The target is a Gnk2-homologous domain-containing protein from Acereae. Its sequence is: MSSWKFSTIFVFLLSLSSSLFTFTGAADPTYVYHFCSGNNFTRNSTYQTNLKLLLSSLPSNANRSYGFSNTTEGQDPNRVYGLFQCRGDVTNTICQECVTFASTDATQRCPNQKGNIIWYDECLLHYSDSYIFLQQPQSLES

The site of interest spans several strands, neighboring loops and a short helical stretch, mixing aromatic and aliphatic side chains with polar and charged ones.

The binder is a 93-residue minibinder that starts as: EEDEWREAYRKVVEIIADNPFDAKDEIAELIQEFFEEVIDDDDDISEASVRYYEQFLEVSDEIEDDDEDDQEAENFITAASQFAFSFGVPDDD

Co-folded model of the target and the binder:
């Protein structure tokens, strides 16, 4: 059996690996760690509704916010505070994909808990029933 | 250079994950050393990164070593993370 057949099979397998790698398209964000915090909320509570609304709104902000947004949802005592921050060197598309993924992943990793912080290589997501907005840079100065 | 900042970021998160209350001083030292190296090197430190560092210093000074308040730990972790993330190449000069 000649080495030509083996080399041809090897090149073909490398081509398939390359295609499969590129075919997987958008990779999931690279998870690093998470931390759950706060008390539990009751299923179907007003807090859960507010959390769902907050998490559904954060990804759309990623396209316009240059990688950062904070927001609140609801009223005390059911108010939810949330923010995300993307790495300064990722595109808005990668930022939005990371925040979208995190919005689902965080609640799966911290089920029924009022607070969470979760880190990926591309972004972080943080929500809580307590005020978490540190003093952010206000606006860029001219 | 981006690989170096990713390594520093992952180290910060891993230290936080092990013990956020006991690791506070280690994280503060790491962040302060990193910031001082960057500012001495006249690298492209953005105004946002400087403001996040100043915010981190304020939050760090508010935390007592013997007082393990969950809210203070969350504020510290958030401030440290925001500073580390600002070191990607921000587009707003």
């Amino acid at each position: 059996m000649s080495s030509w057949k083996f080399s041809t099979i090897f090149v073909f397998l490398l081509s398939l690996s390359s295609s499969l790698f590129t075919f997987t398209g958008a990779a999931d964000p690279t998870y690093v760690y998470h931390f759950c915090s706060g008390n539990n909320f009751t299923r179907n509570s007003t807090y859960q509704t507010n959390l769902k609304l907050l998490l559904s709104s954060l990804p759309s902000n990623a396209n316009r916010s240059y990688g950062f947004s904070n927001t609140t949802e609801g009223q005390d005592p059911n108010r939810v505070y949330g923010l995300f921050q993307c790495r300064g060197d990722v595109t808005n598309t990668i930022c939005q994909e990371c925040v979208t993924f995190a919005s689902t992943d965080a609640t799966q990793r911290c089920p029924n808990q009022k607070g969470n912080i979760i880190w990926y290589d591309e972004c972080l997501l943080h929500y809580s029933d307590s005020y978490i907005f540190l003093q952010q840079p206000q606006s860029l100065e001219s | 250079e981006e690989d170096e900042w990713r390594e520093a970021y992952r180290k910060v998160v891993e230290i936080i994950a092990d013990n956020p209350f006991d690791a506070k001083d280690e994280i503060a030292e790491l962040i302060q050393e990193f910031f001082e190296e960057v500012i001495d090197d006249d690298d492209d430190i953005s105004e946002a990164s400087v403001r996040y560092y100043e915010q981190f210093l304020e939050v760090s000074d508010e935390i007592e070593d013997d007082d393990e308040d969950d809210q203070e730990a969350e504020n510290f972790i958030t401030a440290a993370s925001q500073f580390a993330f600002s070191f990607g190449v921000p587009d707003d000069d």

All structures and binding effects described here are computed predictions, not laboratory measurements. Each variant is made from, and compared with, the best design so far, called the template. Changes always refer to the binder.

## Y9I and G88R

What happens with Y9I in helix 1 and G88R in a loop? The predicted effect is neutral. An aromatic ring becomes a branched aliphatic group and a flexible glycine becomes a long cation, but the binder has no reliable placement on the target before or after. The starting design remains the template.

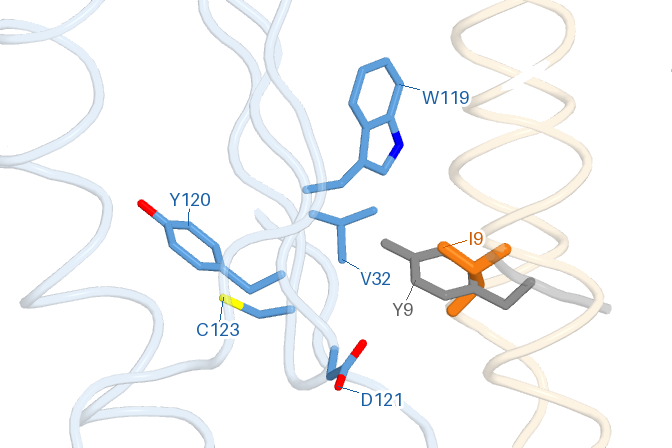
Y9I is shown near target V32, W119, Y120 and D121, with the old side chain gray, the new one orange and target residues blue. Only one of the repeated predictions is pictured each time, with dashes for its possible hydrogen bonds; the discussion ignores those that don't recur across predictions.

## R6M and I16M

How does helix 1 respond to two methionines, R6M and I16M? The prediction stays about level. Flexible, nonpolar side chains replace a charged one and a branched one, yet the binder's position remains uncertain, and neither change is kept.

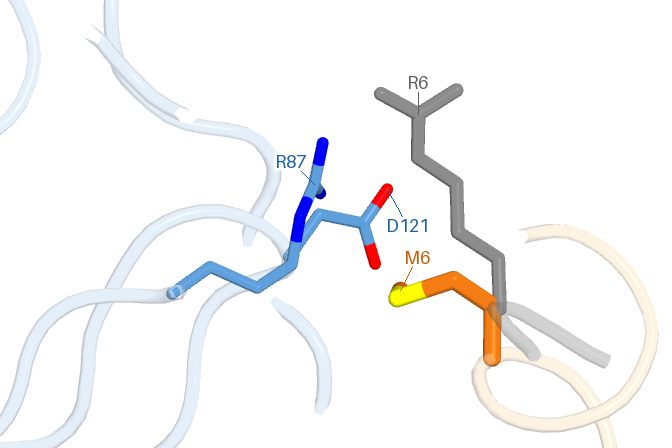
R6M is shown with target R87 and D121.

## E47K and V59Y

What do E47K and V59Y do in helix 3? They make no appreciable predicted difference. Reversing a charge and adding an aromatic ring still leaves no trustworthy contacts to interpret, so the template stands.

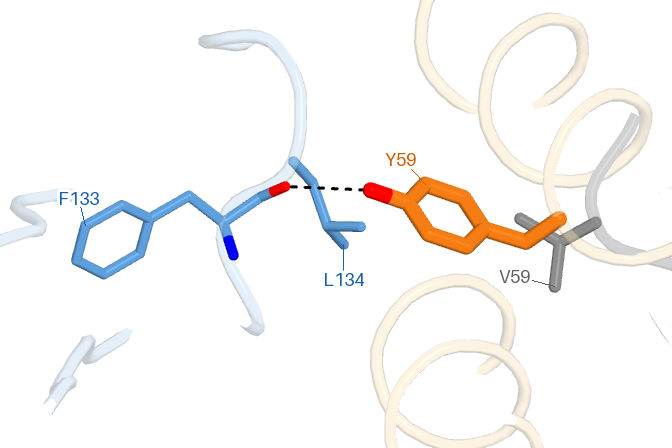
V59Y appears beside target F133 and L134.

## A48F and R51E

And what of A48F with R51E, on the same helix? Again the predicted effect is neutral. Extra hydrophobic bulk and a switch from positive to negative charge fail to settle the binder on the target, and both are set aside.

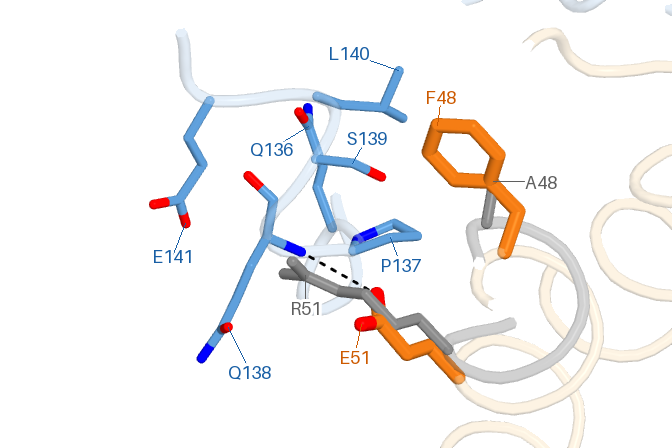
R51E and A48F are drawn with the target stretch from Q136 to E141.

## Q82M and V89Y

What follows from Q82M in helix 4 and V89Y in the loop beyond it? The predicted effect is positive, and the binder now takes a well-defined position.

Binder M82, replacing a polar amide, nestles against target F68, Q85 and L134, a largely nonpolar patch that plausibly suits its pliable side chain. Binder Y89 lies against target G88 and hydrogen-bonds to target Q85 and the backbone of C86, offering reach and a hydroxyl that valine lacks. Neither change can be credited alone, and both enter the template.

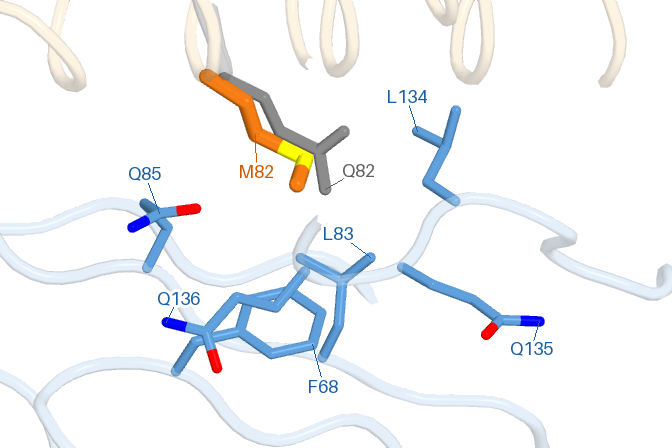
Q82M is shown among target F68, L83, Q85 and L134.

## V59P and N75D

How do V59P in helix 3 and N75D in helix 4 fare? The modelled interface deteriorates sharply, and the binder can no longer be placed reliably.

In the template, binder V59 only grazes target F133 and L134, while binder N75 lightly brushes target H126 and the stretch from Y131 to L134. Losing such faint contacts hardly explains the collapse. Proline may disrupt the helix, or aspartate may bring an unwelcome charge to a hydrophobic loop. The pair is dropped.

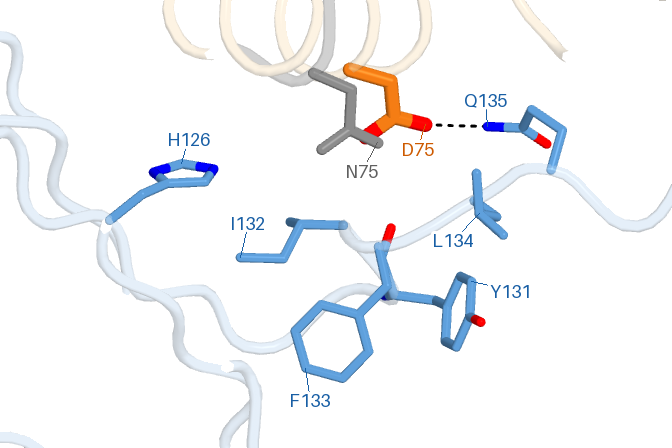
N75D appears with target H126, Y131, I132, F133 and L134.

## Q71E and F85L

What comes of Q71E and F85L, at opposite ends of helix 4? The modelled interface improves greatly, and both changes are carried forward.

Binder Q71 hydrogen-bonds to target S128, whereas E71 bonds to target S130, despite the like charge of target D129 nearby. Binder F85 rests against target Q85, R87, C123 and L124. The smaller L85 retains Q85 and R87 as partners and adds a main-chain hydrogen bond with the backbone of target G88. Elsewhere, binder Y9 gains contact with target Y120 and a bond to the backbone of target C123, and binder Y52 meets target Q85. Leucine may let the binder seat more closely, though its contribution cannot be separated from the glutamate's.

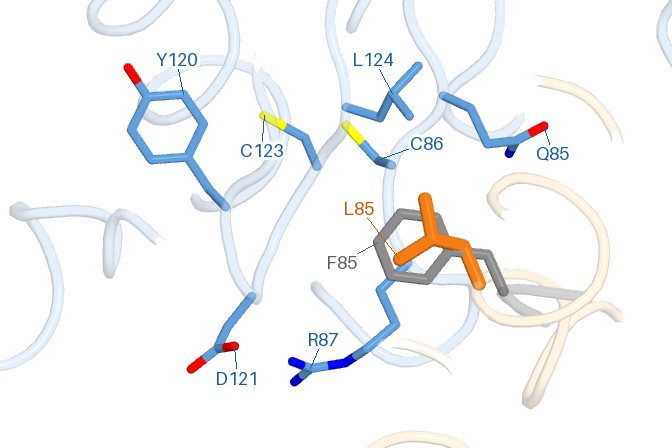
F85L is shown with target Q85, R87, C123 and L124.

## E2P and P90E

What is the effect of E2P, at the start of helix 1, with the loop change P90E? The modelled interface holds about steady.

Binder P2 removes a negative charge close to target D89. Binder P90 only skims target Y66 and L140, while E90 makes a backbone hydrogen bond to that tyrosine. Meanwhile, binder Y89 gains a bond to the backbone of target G67 but stops leaning on target Q85. These shifts may be minor or may cancel, and the template is unchanged.

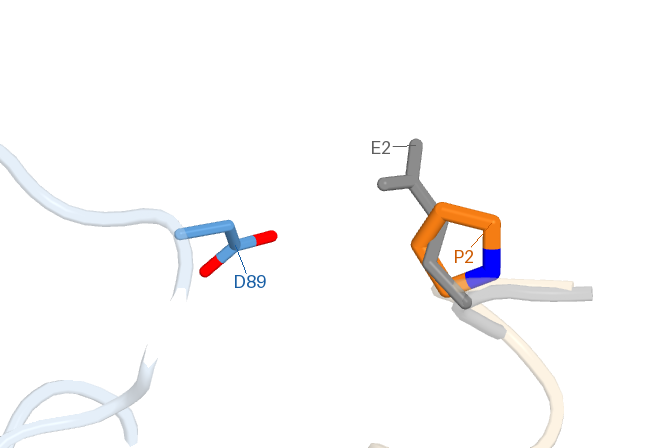
E2P is drawn beside target D89.

## V13I and Y52A

Where do V13I in helix 1 and Y52A in helix 3 lead? The predicted effect is neutral, and neither is adopted.

Binder I13 touches target V32, Y33 and W119 just as valine does, as befits a similar hydrophobic side chain. Binder A52 gives up the tyrosine's hydrogen bond and packing with target Q85 and scarcely reaches target P137. This suggests that Y52 matters less than its contacts imply, unless other shifts compensate.

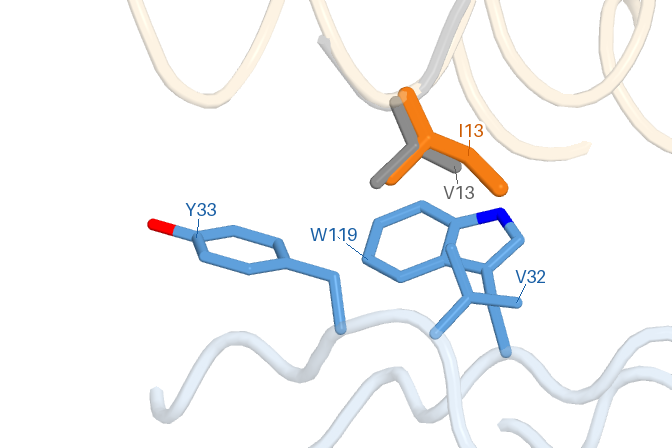
V13I appears among target V32, Y33 and W119.

## A48F and E72A

How does A48F behave on this template, paired with E72A in helix 4? The prediction is essentially unchanged.

Binder A48 sits against target L140, while the larger F48 meets target Y66 instead, apparently an even exchange of nonpolar contacts. Binder position 72 has no lasting target partner as either glutamate or alanine. The template stays.

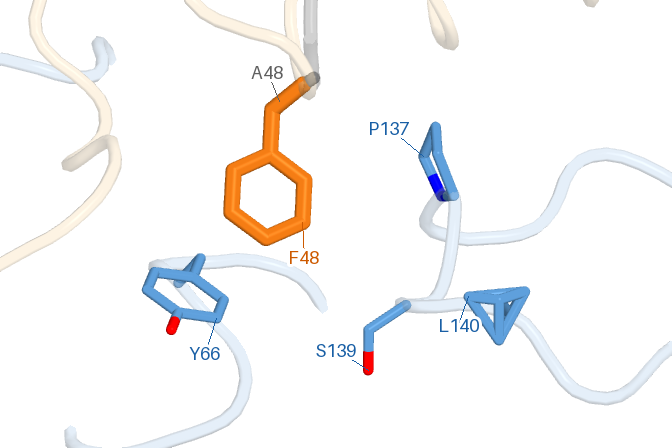
A48F is shown with target Y66, P137, S139 and L140.

## R6K and I16W

What do R6K and I16W bring to helix 1? The modelled interface improves, and this variant becomes the template.

Binder K6 shifts its packing from target R87 to the acidic D121, a more natural partner for a cation, although the positive R87 remains close. Binder I16 contacts target W119, whereas the broad ring of W16 meets target F35, which binder P20 and F21 now also touch. An aromatic cluster is a plausible source of the gain, but this variant does not isolate it.

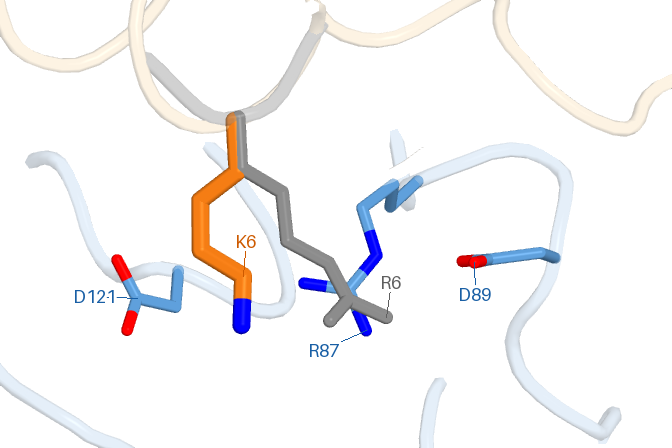
R6K is drawn with target R87, D89 and D121.

## Y52T and F87T

What if two aromatic residues become threonine, through Y52T in helix 3 and F87T in the loop after helix 4? The predicted effect is negative, so the template is retained.

Binder T52 loses the tyrosine's hold on target Q85 and L140 and only brushes target P137. Binder F87 lies against target D89 and forms backbone hydrogen bonds with target G88 and D89, while T87 keeps no stable contact. Since alanine at binder position 52 was tolerated, the loop change is the likelier cause.

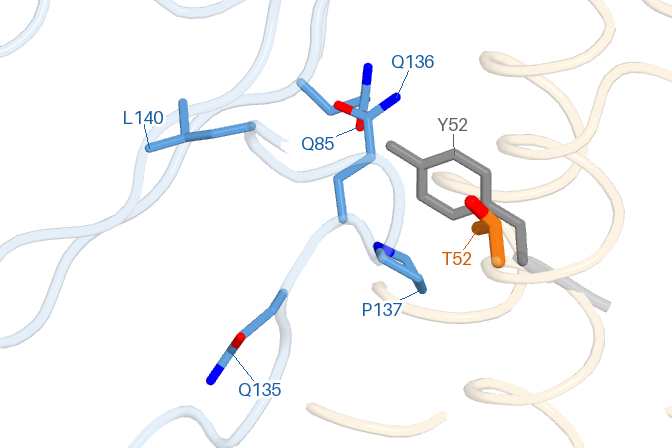
Y52T appears with target Q85, P137 and L140.

## E62D and F87T

What happens when F87T comes with E62D in helix 3 instead? The modelled interface deteriorates, and the variant is discarded.

Shortening binder E62 removes only a glancing touch on target F133, while binder T87 again loses target G88 and D89. The repetition points toward F87T, though it is never tested alone. The phenyl ring may hold the loop where its backbone can pair with the target's.

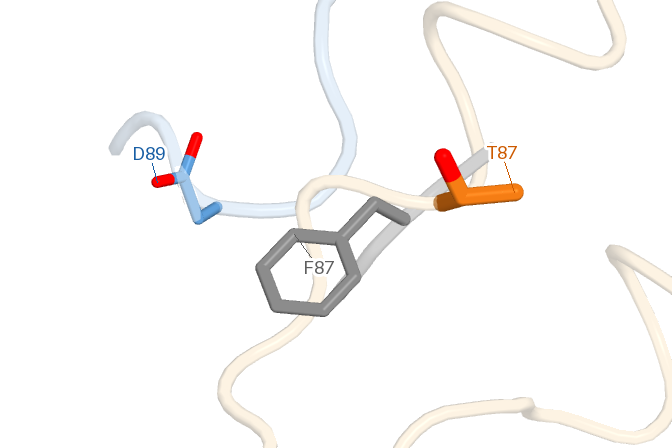
F87T is shown beside target D89.

## E71D and N75E

How does helix 4 take E71D and N75E? Their predicted effect is negative, and neither is kept.

Binder D71 hydrogen-bonds to target S130, which E71 simply touches in this template, but it also lies near the like-charged target D129. Binder E75 preserves the asparagine's bond to the backbone of target F133 and moves its packing from that residue to target I132. Repulsion, or a new charge beside hydrophobic residues, could be responsible; the contacts do not settle which.

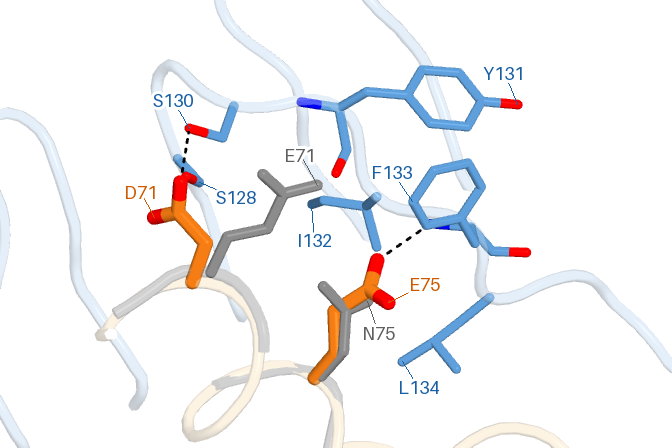
N75E and E71D are drawn with target S128, S130, I132 and F133.

## V13P and Y89H

What results from V13P in helix 1 and the loop change Y89H? The modelled interface deteriorates, leaving the template in place.

Binder P13 keeps target Y33 and W119 but loses target V32, and proline may also distort the helix. Binder Y89 hydrogen-bonds to target Q85 and the backbones of target G67 and C86. The shorter H89 makes none of these bonds and touches only target G88. Either change could account for the decline.

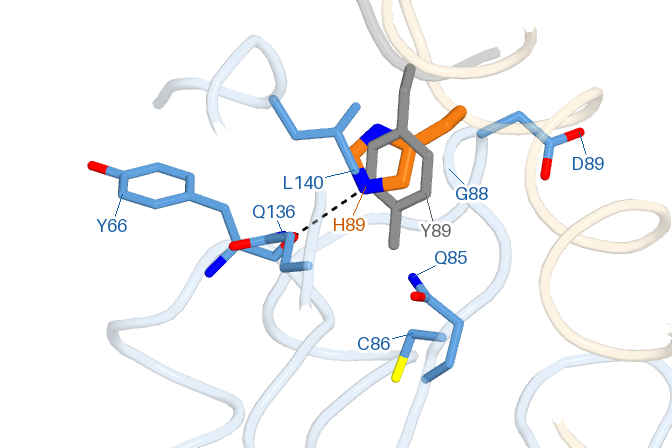
Y89H appears with target Y66, Q85, C86, G88 and L140.

## Y9R and Y89E

What about exchanging two tyrosines for charged residues, with Y9R and Y89E? The predicted effect is negative, and the pair is rejected.

Binder Y9 lies against target W119 and Y120 and bonds to the latter's backbone. R9 leaves that aromatic patch for target R87, placing positive charges together. Binder E89, like histidine there, retains only target G88. Both replacements at position 89 thus lose the same hydrogen bonds, suggesting that tyrosine's length and hydroxyl fit this spot, although each comes with another suspect change.

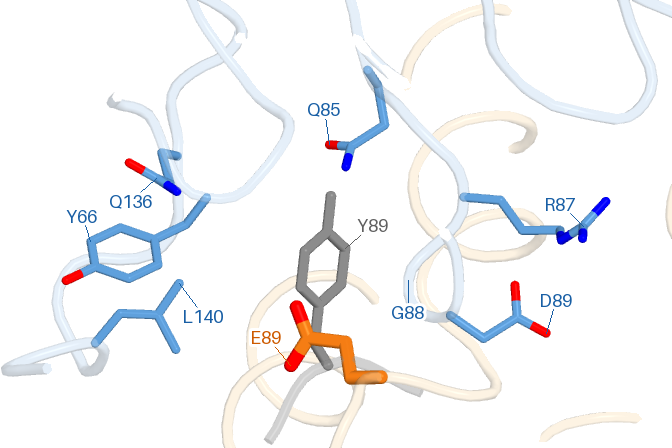
Y89E is shown with target Q85, R87, G88, D89 and L140.

## V13I and W16I

What do two isoleucines, V13I and W16I, do in helix 1? The predicted effect is strongly negative, and the template stands.

Binder I13 again keeps target V32, Y33 and W119. Binder I16 abandons target F35 and returns to target W119. Farther away, binder N75 loses its bond to the backbone of target F133, and binder M82 loses target L83. Because V13I was tolerated earlier, removing the tryptophan is the probable cause, though the contacts do not fully explain so large a drop.

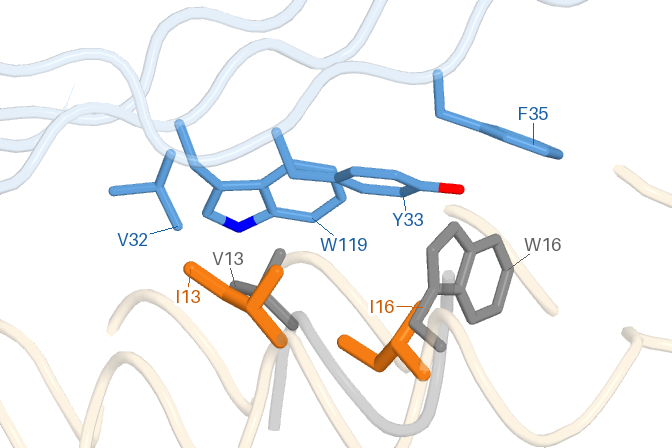
V13I and W16I are drawn with target V32, Y33, F35 and W119.

## The resulting design

The best design carries R6K, I16W, Q71E, Q82M, F85L and V89Y. It is predicted to be far better than the start, with a confidently modelled interface.

Its sequence is: EEDEWKEAYRKVVEIWADNPFDAKDEIAELIQEFFEEVIDDDDDISEASVRYYEQFLEVSDEIEDDDEDDEEAENFITAASMFALSFGYPDDD

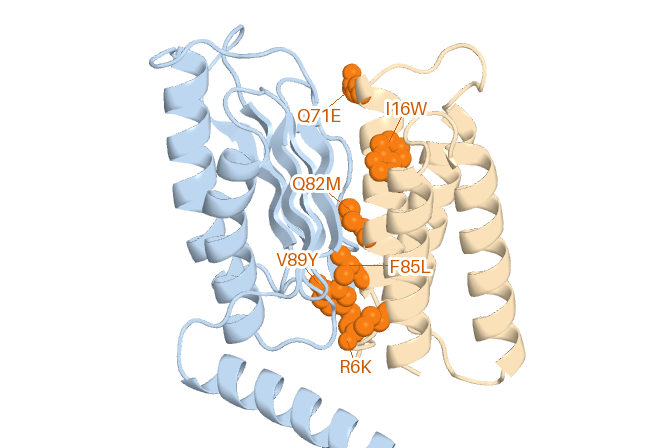
The whole complex shows the target in pale blue and the binder in pale orange, with side chains that differ from the start as orange spheres.

## What the target wants

On binder helix 1, the predictions favor aromatic and nonpolar side chains: tyrosine at 9 against target W119 and Y120, valine or possibly isoleucine at 13 against target V32, Y33 and W119, and tryptophan at 16 against target F35.

On helix 4 and the following loop, they favor flexible, hydrophobic methionine at 82 near target F68 and L134, leucine at 85 and phenylalanine at 87 for backbone pairing around target G88, and a hydrogen-bonding tyrosine at 89 near target Q85 and C86. Binder K6 and E71 accompany gains, while positions 2, 48, 72 and 90 appear permissive. All of these preferences are inferred from paired changes.

The predictions disfavor variants with proline inside a helix, smaller residues at binder positions 16, 87 or 89, an acidic residue at 75, or arginine at 9 facing target R87.